# Editing a minibinder against a T9SS domain protein

The target was a T9SS C-terminal target domain-containing protein from Ignavibacteriales.

Target sequence: MFIDDIELSMDVSSDVRDDVNINSFELKQNYPNPFNPSTVISYSIPQNAFVTLKVYNILGNEVSTLVNEQKAAGNYSVTFNASQLSTGIYFYTLQSGNYSETKKLILMK

Starting binder sequence: SEEERAAIERRILRRILKAVLEELKGEPVDESFLEKVLEDDVSPSIIFETMASTAAENPEFRRAFIKYLKEELAQ

In silico complex, binder last:
């Protein structure tokens, strides 16, 4: 799966924008960015839901799974340790049900 | 100037990356994806290192990368 296929699925979200809840899922930009070799990814869950947070390379291949579980409503942080990965550009996607959000992270070893 | 050199390098790397991905997918690549990879917050050296490390790990990417890199350098 190529990363632009992930981007295409995110473009579908416009169909429901006017009725989306104000207390919604949120994916924040990782910090630090660029980073070496660890960064923190913060996100918000508006209600109890099954959530995935995965990291992909520019080919769309998953290189890490950071979250893959049921989460209660709340604000969360997870540390991504990329010591096994090469310098470069990666993408991380927070997904739950119809929600999907992708951001870019930059590893500089 | 460093800014002019970086802009030229970014344009060249963009053309290479687009060509490689289109060859591997067999279809046009979304321009919005290319813009995310190539945003101003990413130096040309990081873009090149991303492509080089991907080429080291993926033989089909490597072959296409070398092909289009040679085409850019041949003038």
């Amino acid at each position: 799966m190529f990363i632009d296929d992930i981007e295409l699925s995110m473009d579908v979200s416009s169909d429901v924008r006017d009725d989306v809840n104000i207390n919604s899922f949120e994916l924040k930009q990782n910090y630090p960015n660029p980073f070496n070799p660890s960064t923190v990814i913060s996100y918000s869950i508006p209600q109890n839901a099954f959530v995935t947070l995965k990291v992909y390379n520019i080919l769309g291949n998953e290189v890490s799974t950071l979250v893959n579980e049921q989460k209660a409503a709340g604000n969360y942080s997870v540390t991504f340790n990329a010591s096994q990965l090469s310098t470069g550009i990666y993408f991380y996607t927070l997904q739950s049900g119809n929600y999907s959000e992708t951001k870019k992270l930059i590893l500089m070893k | 100037s460093e800014e002019e050199r970086a802009a030229i390098e970014r344009r060249i790397l963009r053309r290479i990356l687009k060509a490689v991905l289109e060859e591997l997918k067999g279809e046009p690549v979304d321009e919005s994806f290319l813009e995310k990879v190539l945003e101003d917050d990413v130096s040309p050296s990081i873009i090149f290192e991303t492509m080089a490390s991907t080429a080291a790990e993926n033989p089909e990417f490597r072959r296409a990368f070398i092909k289009y890199l040679k085409e850019e350098l041949a003038q």

All structures and binding outcomes were computational predictions, and none was measured.

## Candidate 1

The binder received K25F, K36H, D41E and T50V. K25 had no stable contact, K36 and D41 bonded to target K104, and T50 lay against target I58, G88 and I89, hydrogen-bonding to the I89 backbone.

Predicted affinity fell sharply relative to the start, which remained the working design. No reliable complex emerged, so any role for the missing threonine hydroxyl was conjecture.

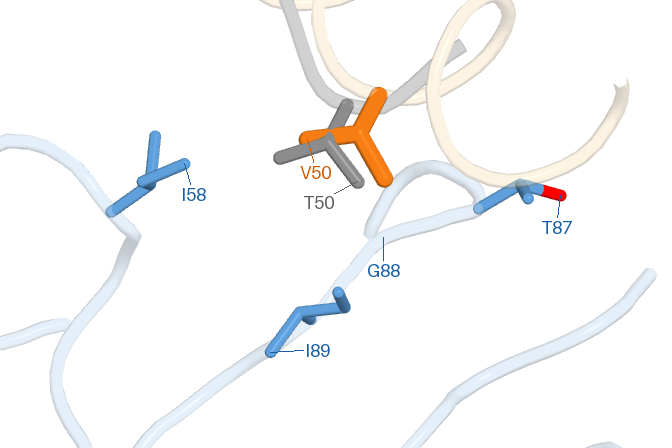
T50V beside target I58, T87, G88 and I89, with the old side chain gray, the new one orange and target residues blue. In every panel, a dashed line is a polar contact in that particular model; the discussion ignores those that don't recur across predictions.

## Candidate 2

T50V was next combined with L24V, F33L and V37P. Binder L24 grazed target L59, while F33 and V37 in helix 2 rested on target F91.

The edits were predicted to be highly detrimental and were dropped. The binder could not be placed confidently. Proline may have disrupted helix 2, compounding the hydroxyl's removal.

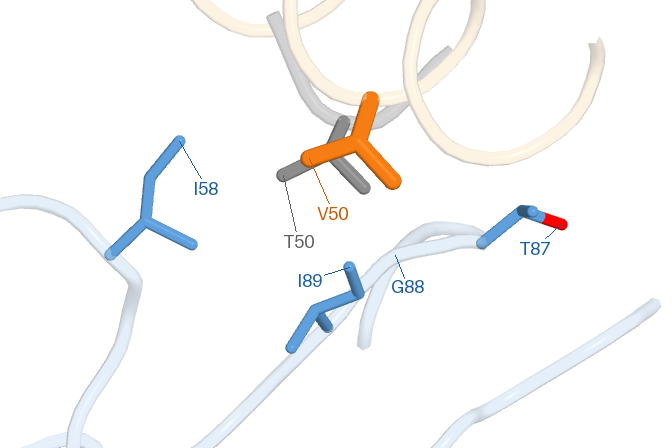
T50V near target I58, G88 and I89.

## Candidate 3

N58Y changed a binder loop residue that lay against target L59.

The variant was the stronger predicted binder and became the working design. Y58 kept that contact and added hydrogen bonds to target N57 and N61. Tyrosine probably suited this target loop by offering both a ring for packing and a polar group for bonding.

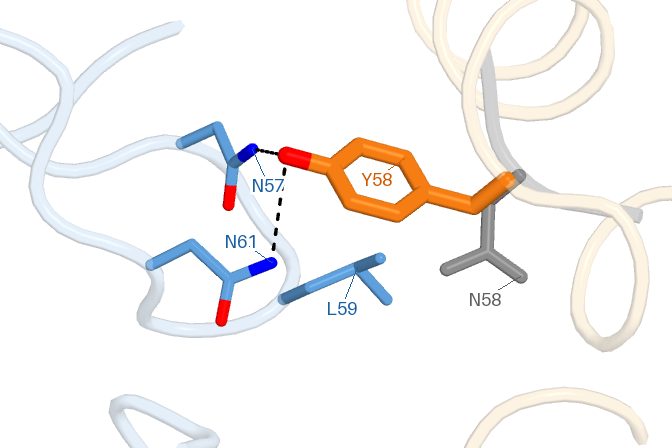
N58Y among target N57, L59 and N61.

## Candidate 4

The edits were K25Y, V42T, I46M and Y58D. In the working design, K25 met target F2 and D4, V42 touched target I89 and I106, I46 touched target M108, and Y58 held its new bonds.

The set seemed to diminish modelled affinity and was discarded. Binder M46 spread across more surface, T42 bonded to target K104, and Y25 bonded to the target L59 backbone. Losing Y58's hydrogen bonds and K25's salt bridge to target D4 may have outweighed these gains.

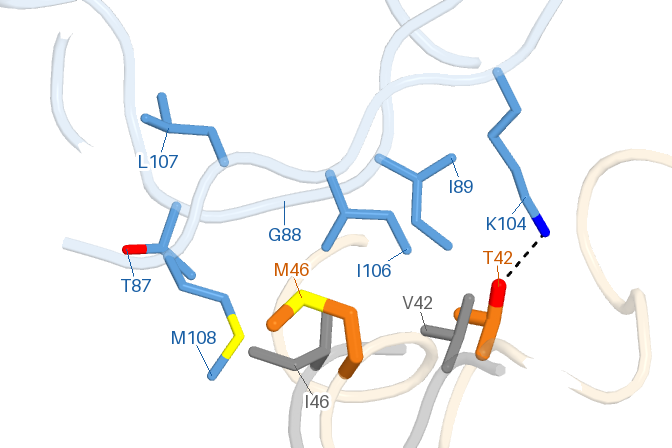
I46M and V42T beside target I89, K104, I106 and M108.

## Candidate 5

This candidate carried L24W, S32R, F33L and T50S. Binder L24 skimmed target F2 and L59, S32 had no regular partner, F33 touched target I3, I58 and F91, and T50 held its original contacts.

Computed affinity decreased greatly, so the working design stood. Binder W24 reached target L59 and S50 kept the backbone bond, but positions 33, 50 and 61 all lost target I58. A hydroxyl was apparently insufficient without the surrounding nonpolar packing.

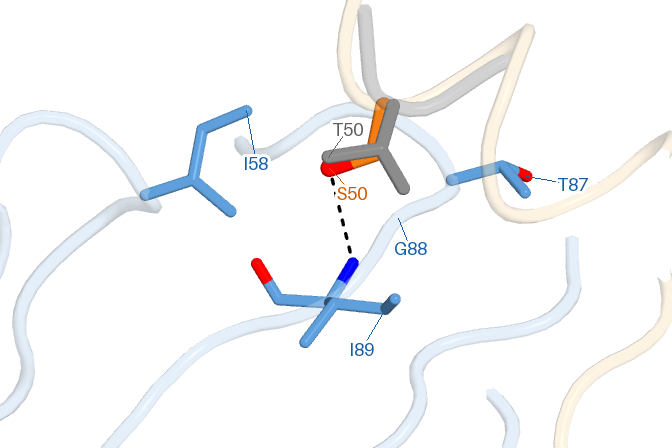
T50S against target I58, G88 and I89.

## Candidate 6

L24I, D30R, F33W and Y58L came together. Binder L24 and D30 brushed target L59 and D4 respectively, F33 touched target I3, I58 and F91, and Y58 bonded to target N57 and N61.

The combination was detrimental to predicted binding and was set aside. Binder I24 settled against target L59, but W33 retained only target F91. Binder L58 made neither of tyrosine's hydrogen bonds, one plausible cost among several.

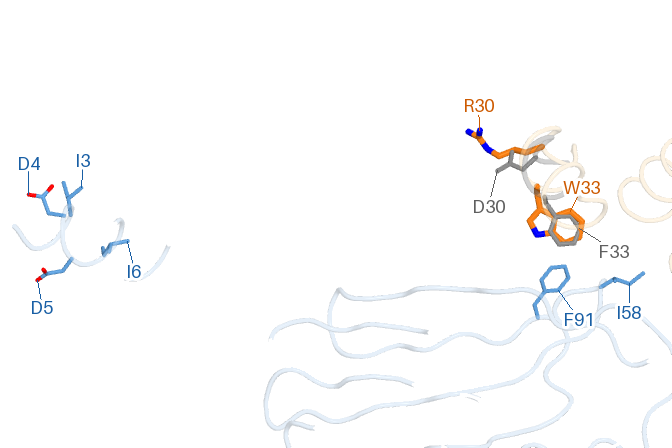
F33W and D30R near target I3, D4, I58 and F91.

## Candidate 7

The edits were L17Y, D30S, V37M and Y58H. Binder L17 grazed target I58, D30 grazed target D4, V37 met target F91, and Y58 bonded to both target asparagines.

The variant was a weaker predicted binder than the working design and was not kept. Binder Y17 bonded to the target I58 backbone, S30 bonded to target E7, and M37 added target I58 and I89. H58, however, lacked tyrosine's bonds, which perhaps mattered more.

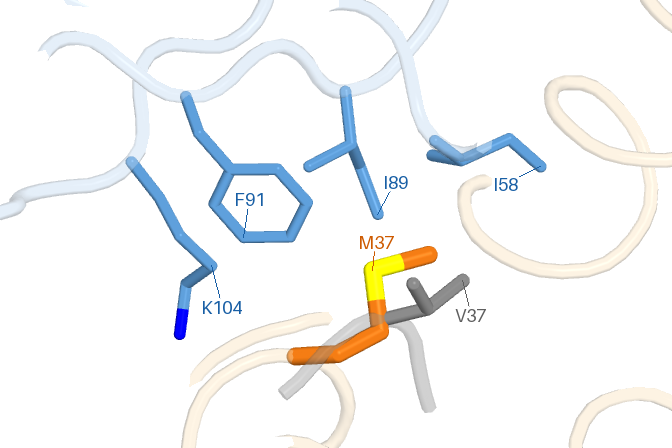
V37M beside target I58, I89 and F91.

## Candidate 8

L17Y returned with S32K, I46F and E57Q. Binder L17 lightly touched target I58, I46 in helix 3 met only target M108, and S32 and E57 had no consistent partners.

These edits seemed to enhance modelled affinity, and all entered the working design. Binder F46 covered target T87, G88, I89, I106 and M108, while Y17 again bonded to target I58. K32 and Q57 stayed free, and Y58 lost its bond to target N61. The broad phenyl ring plausibly suited this largely nonpolar patch, though its effect was not isolated.

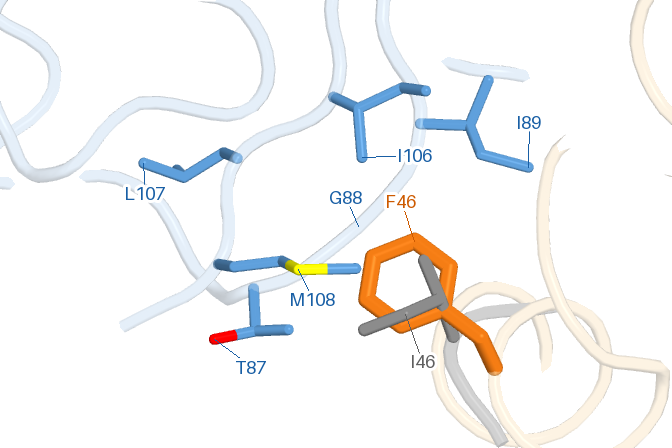
I46F with target T87, G88, I89, I106 and M108.

## Candidate 9

V37W, E49T, T54F and F61V were introduced. Binder V37 touched target I58 and F91, E49 skimmed target T87, T54 met target I58, and F61 met target L59.

Expected affinity dropped steeply, leaving the working design unchanged. No dependable binding geometry was found. Two bulky rings near target I58 may have crowded the interface.

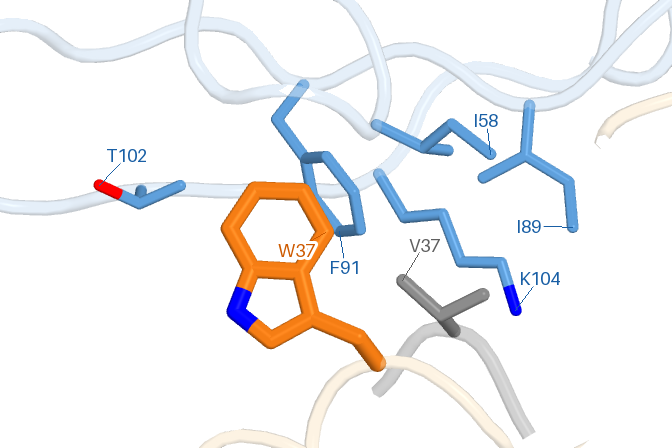
V37W overlaid on the working design's pose, near target I58, I89 and F91.

## Candidate 10

The edits were L21F, L24N, V37A and T50V. Binder L21 and L24 grazed target L59, V37 rested on target I58 and F91, and T50 bonded to the target I89 backbone.

The set was strongly detrimental to computed binding and was rejected. Binder F21 gained packing against target L59 and G60, but N24 made no lasting contact and A37 lost target I58. V50 packed like threonine without its hydrogen bond, possibly leaving a buried backbone group unsatisfied.

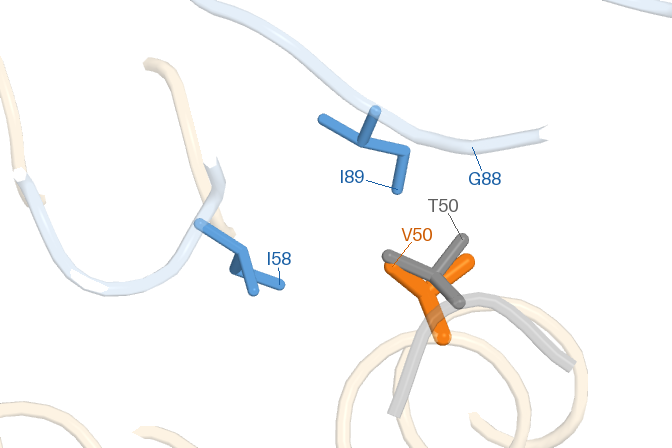
T50V alongside target I58, G88 and I89.

## Candidate 11

This candidate combined F33W, D41A, T54K and Y58F. Binder F33 and T54 touched target I58, D41 formed a salt bridge with target K104, and Y58 bonded to target N57.

It was much the weaker predicted binder, and the working design stayed. Its placement was too uncertain to assign contacts. Removing two polar interactions and putting a charge beside target I58 were possible causes.

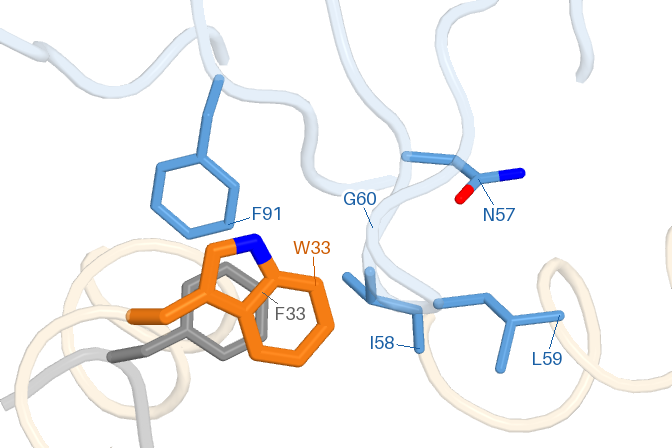
F33W superimposed on the working design's pose, near target I58, L59 and F91.

## Candidate 12

The edits were K25H, F33M, K36L and S53I. Binder K25 bonded to the target L59 backbone, F33 touched target I58 and F91, K36 met target F91 and K104, and S53 brushed target S86 and T87.

Together they seemed to enhance predicted affinity and were carried forward. Binder L36 added target T102 and K103 while keeping the backbone bond to target K104, and I53 packed against target T87. H25 preserved its predecessor's bond, whereas M33 kept only target F91. Added nonpolar packing may explain the gain, but no single edit could be credited.

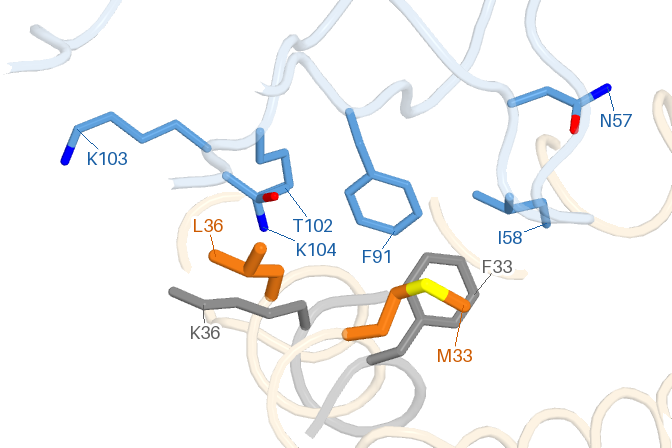
K36L and F33M beside target I58, F91, T102, K103 and K104.

## Candidate 13

Y58W alone replaced the binder tyrosine that bonded to target N57 and leaned on target L59.

Relative to the working design, predicted affinity decreased greatly, so tyrosine stayed. No trustworthy complex was obtained. Tryptophan, larger and lacking the hydroxyl, probably fitted this site poorly.

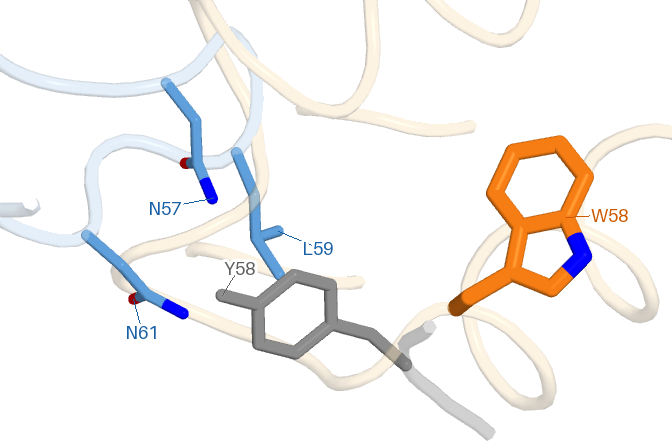
Y58W laid onto the working design's pose, near target N57, L59 and N61.

## Candidate 14

V42G removed a binder loop side chain that touched target I106.

The edit was severely detrimental to modelled binding and was not retained. G42 made no stable contact, and binder E39 lost its salt bridge to target K104. Glycine probably both removed packing and loosened the loop.

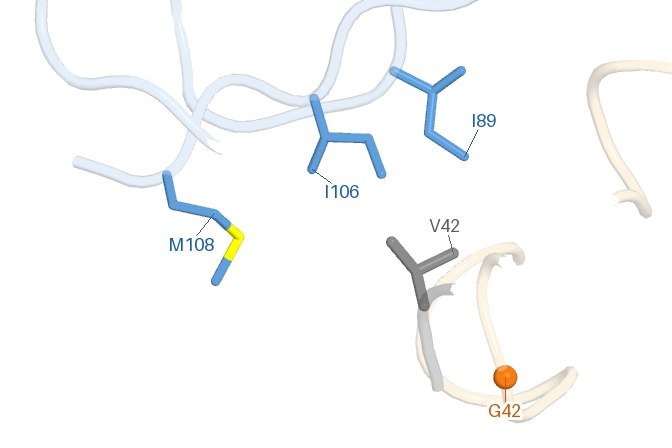
V42G near target I89, I106 and M108.

## Candidate 15

I53L altered a residue in binder helix 3 that rested on target T87.

The variant was predicted to bind about as well as the working design, which was kept. L53 touched target S86 and T87, while binder L36 lost target T102 and Q57 lost a hydrogen bond to target S86. These small changes may have cancelled out.

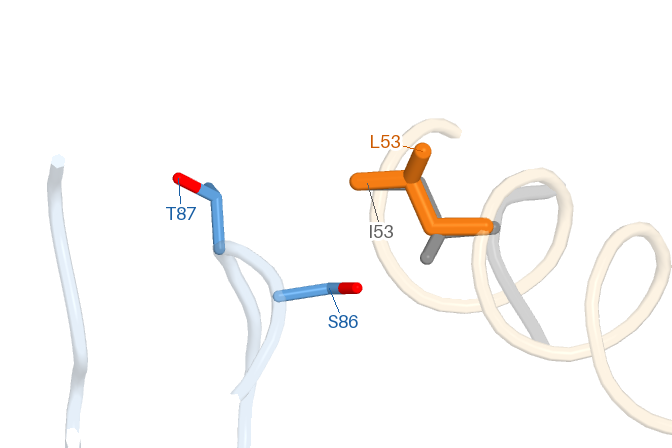
I53L beside target S86 and T87.

## Candidate 16

The edits were F46Q, I53T, T54Q and E60D. Binder F46 covered the patch around target I89 and M108, I53 met target T87, T54 met target I58, and E60 had no steady partner.

The set seemed to diminish computed affinity greatly and was discarded. Binder Q54 bonded to the target I58 backbone, but Q46 and T53 only grazed the target, and D60 stayed free. Lost hydrophobic coverage was a likely cause.

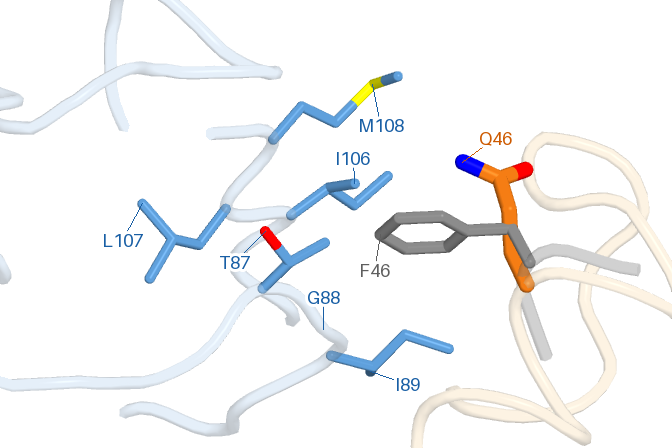
F46Q with target T87, G88, I89, I106 and M108.

## What the target wants from a binder

Candidate 12 was the best design, predicted to bind far better than the start. It carried L17Y, K25H, S32K, F33M, K36L, I46F, S53I, E57Q and N58Y.

Final sequence: SEEERAAIERRILRRIYKAVLEELHGEPVDEKMLELVLEDDVSPSFIFETMAITAAQYPEFRRAFIKYLKEELAQ

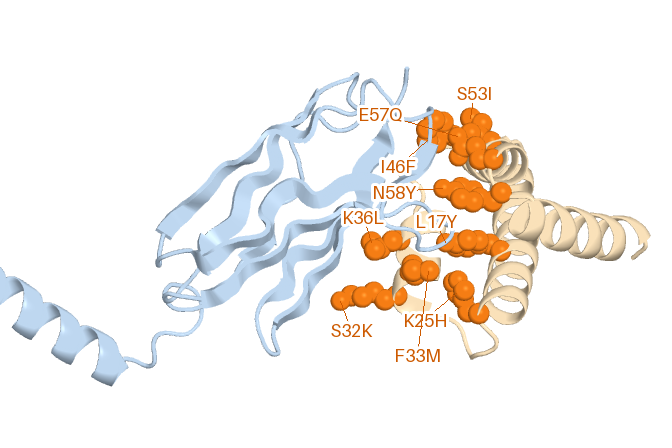
The final complex, with the target pale blue, the binder pale orange and side chains differing from the start as orange spheres.

The predictions favored nonpolar coverage of the target's strands: binder M33, L36 and V37 around target F91, V42 on target I106, and an aromatic F46 spanning target I89 and M108. Either isoleucine or leucine served at binder position 53.

They also favored polar groups set within that packing. Binder Y17, H25 and T50 bonded to the backbones of target I58, L59 and I89 respectively, Y58 bonded to target N57, and acidic E39 and D41 paired with target K104.

Single edits supported tyrosine over asparagine or tryptophan at binder position 58, and valine over glycine at 42. Less certainly, because the edits came in groups, the predictions disfavored replacing binder T50, making position 46 polar, putting proline or tryptophan at 37, or enlarging T54.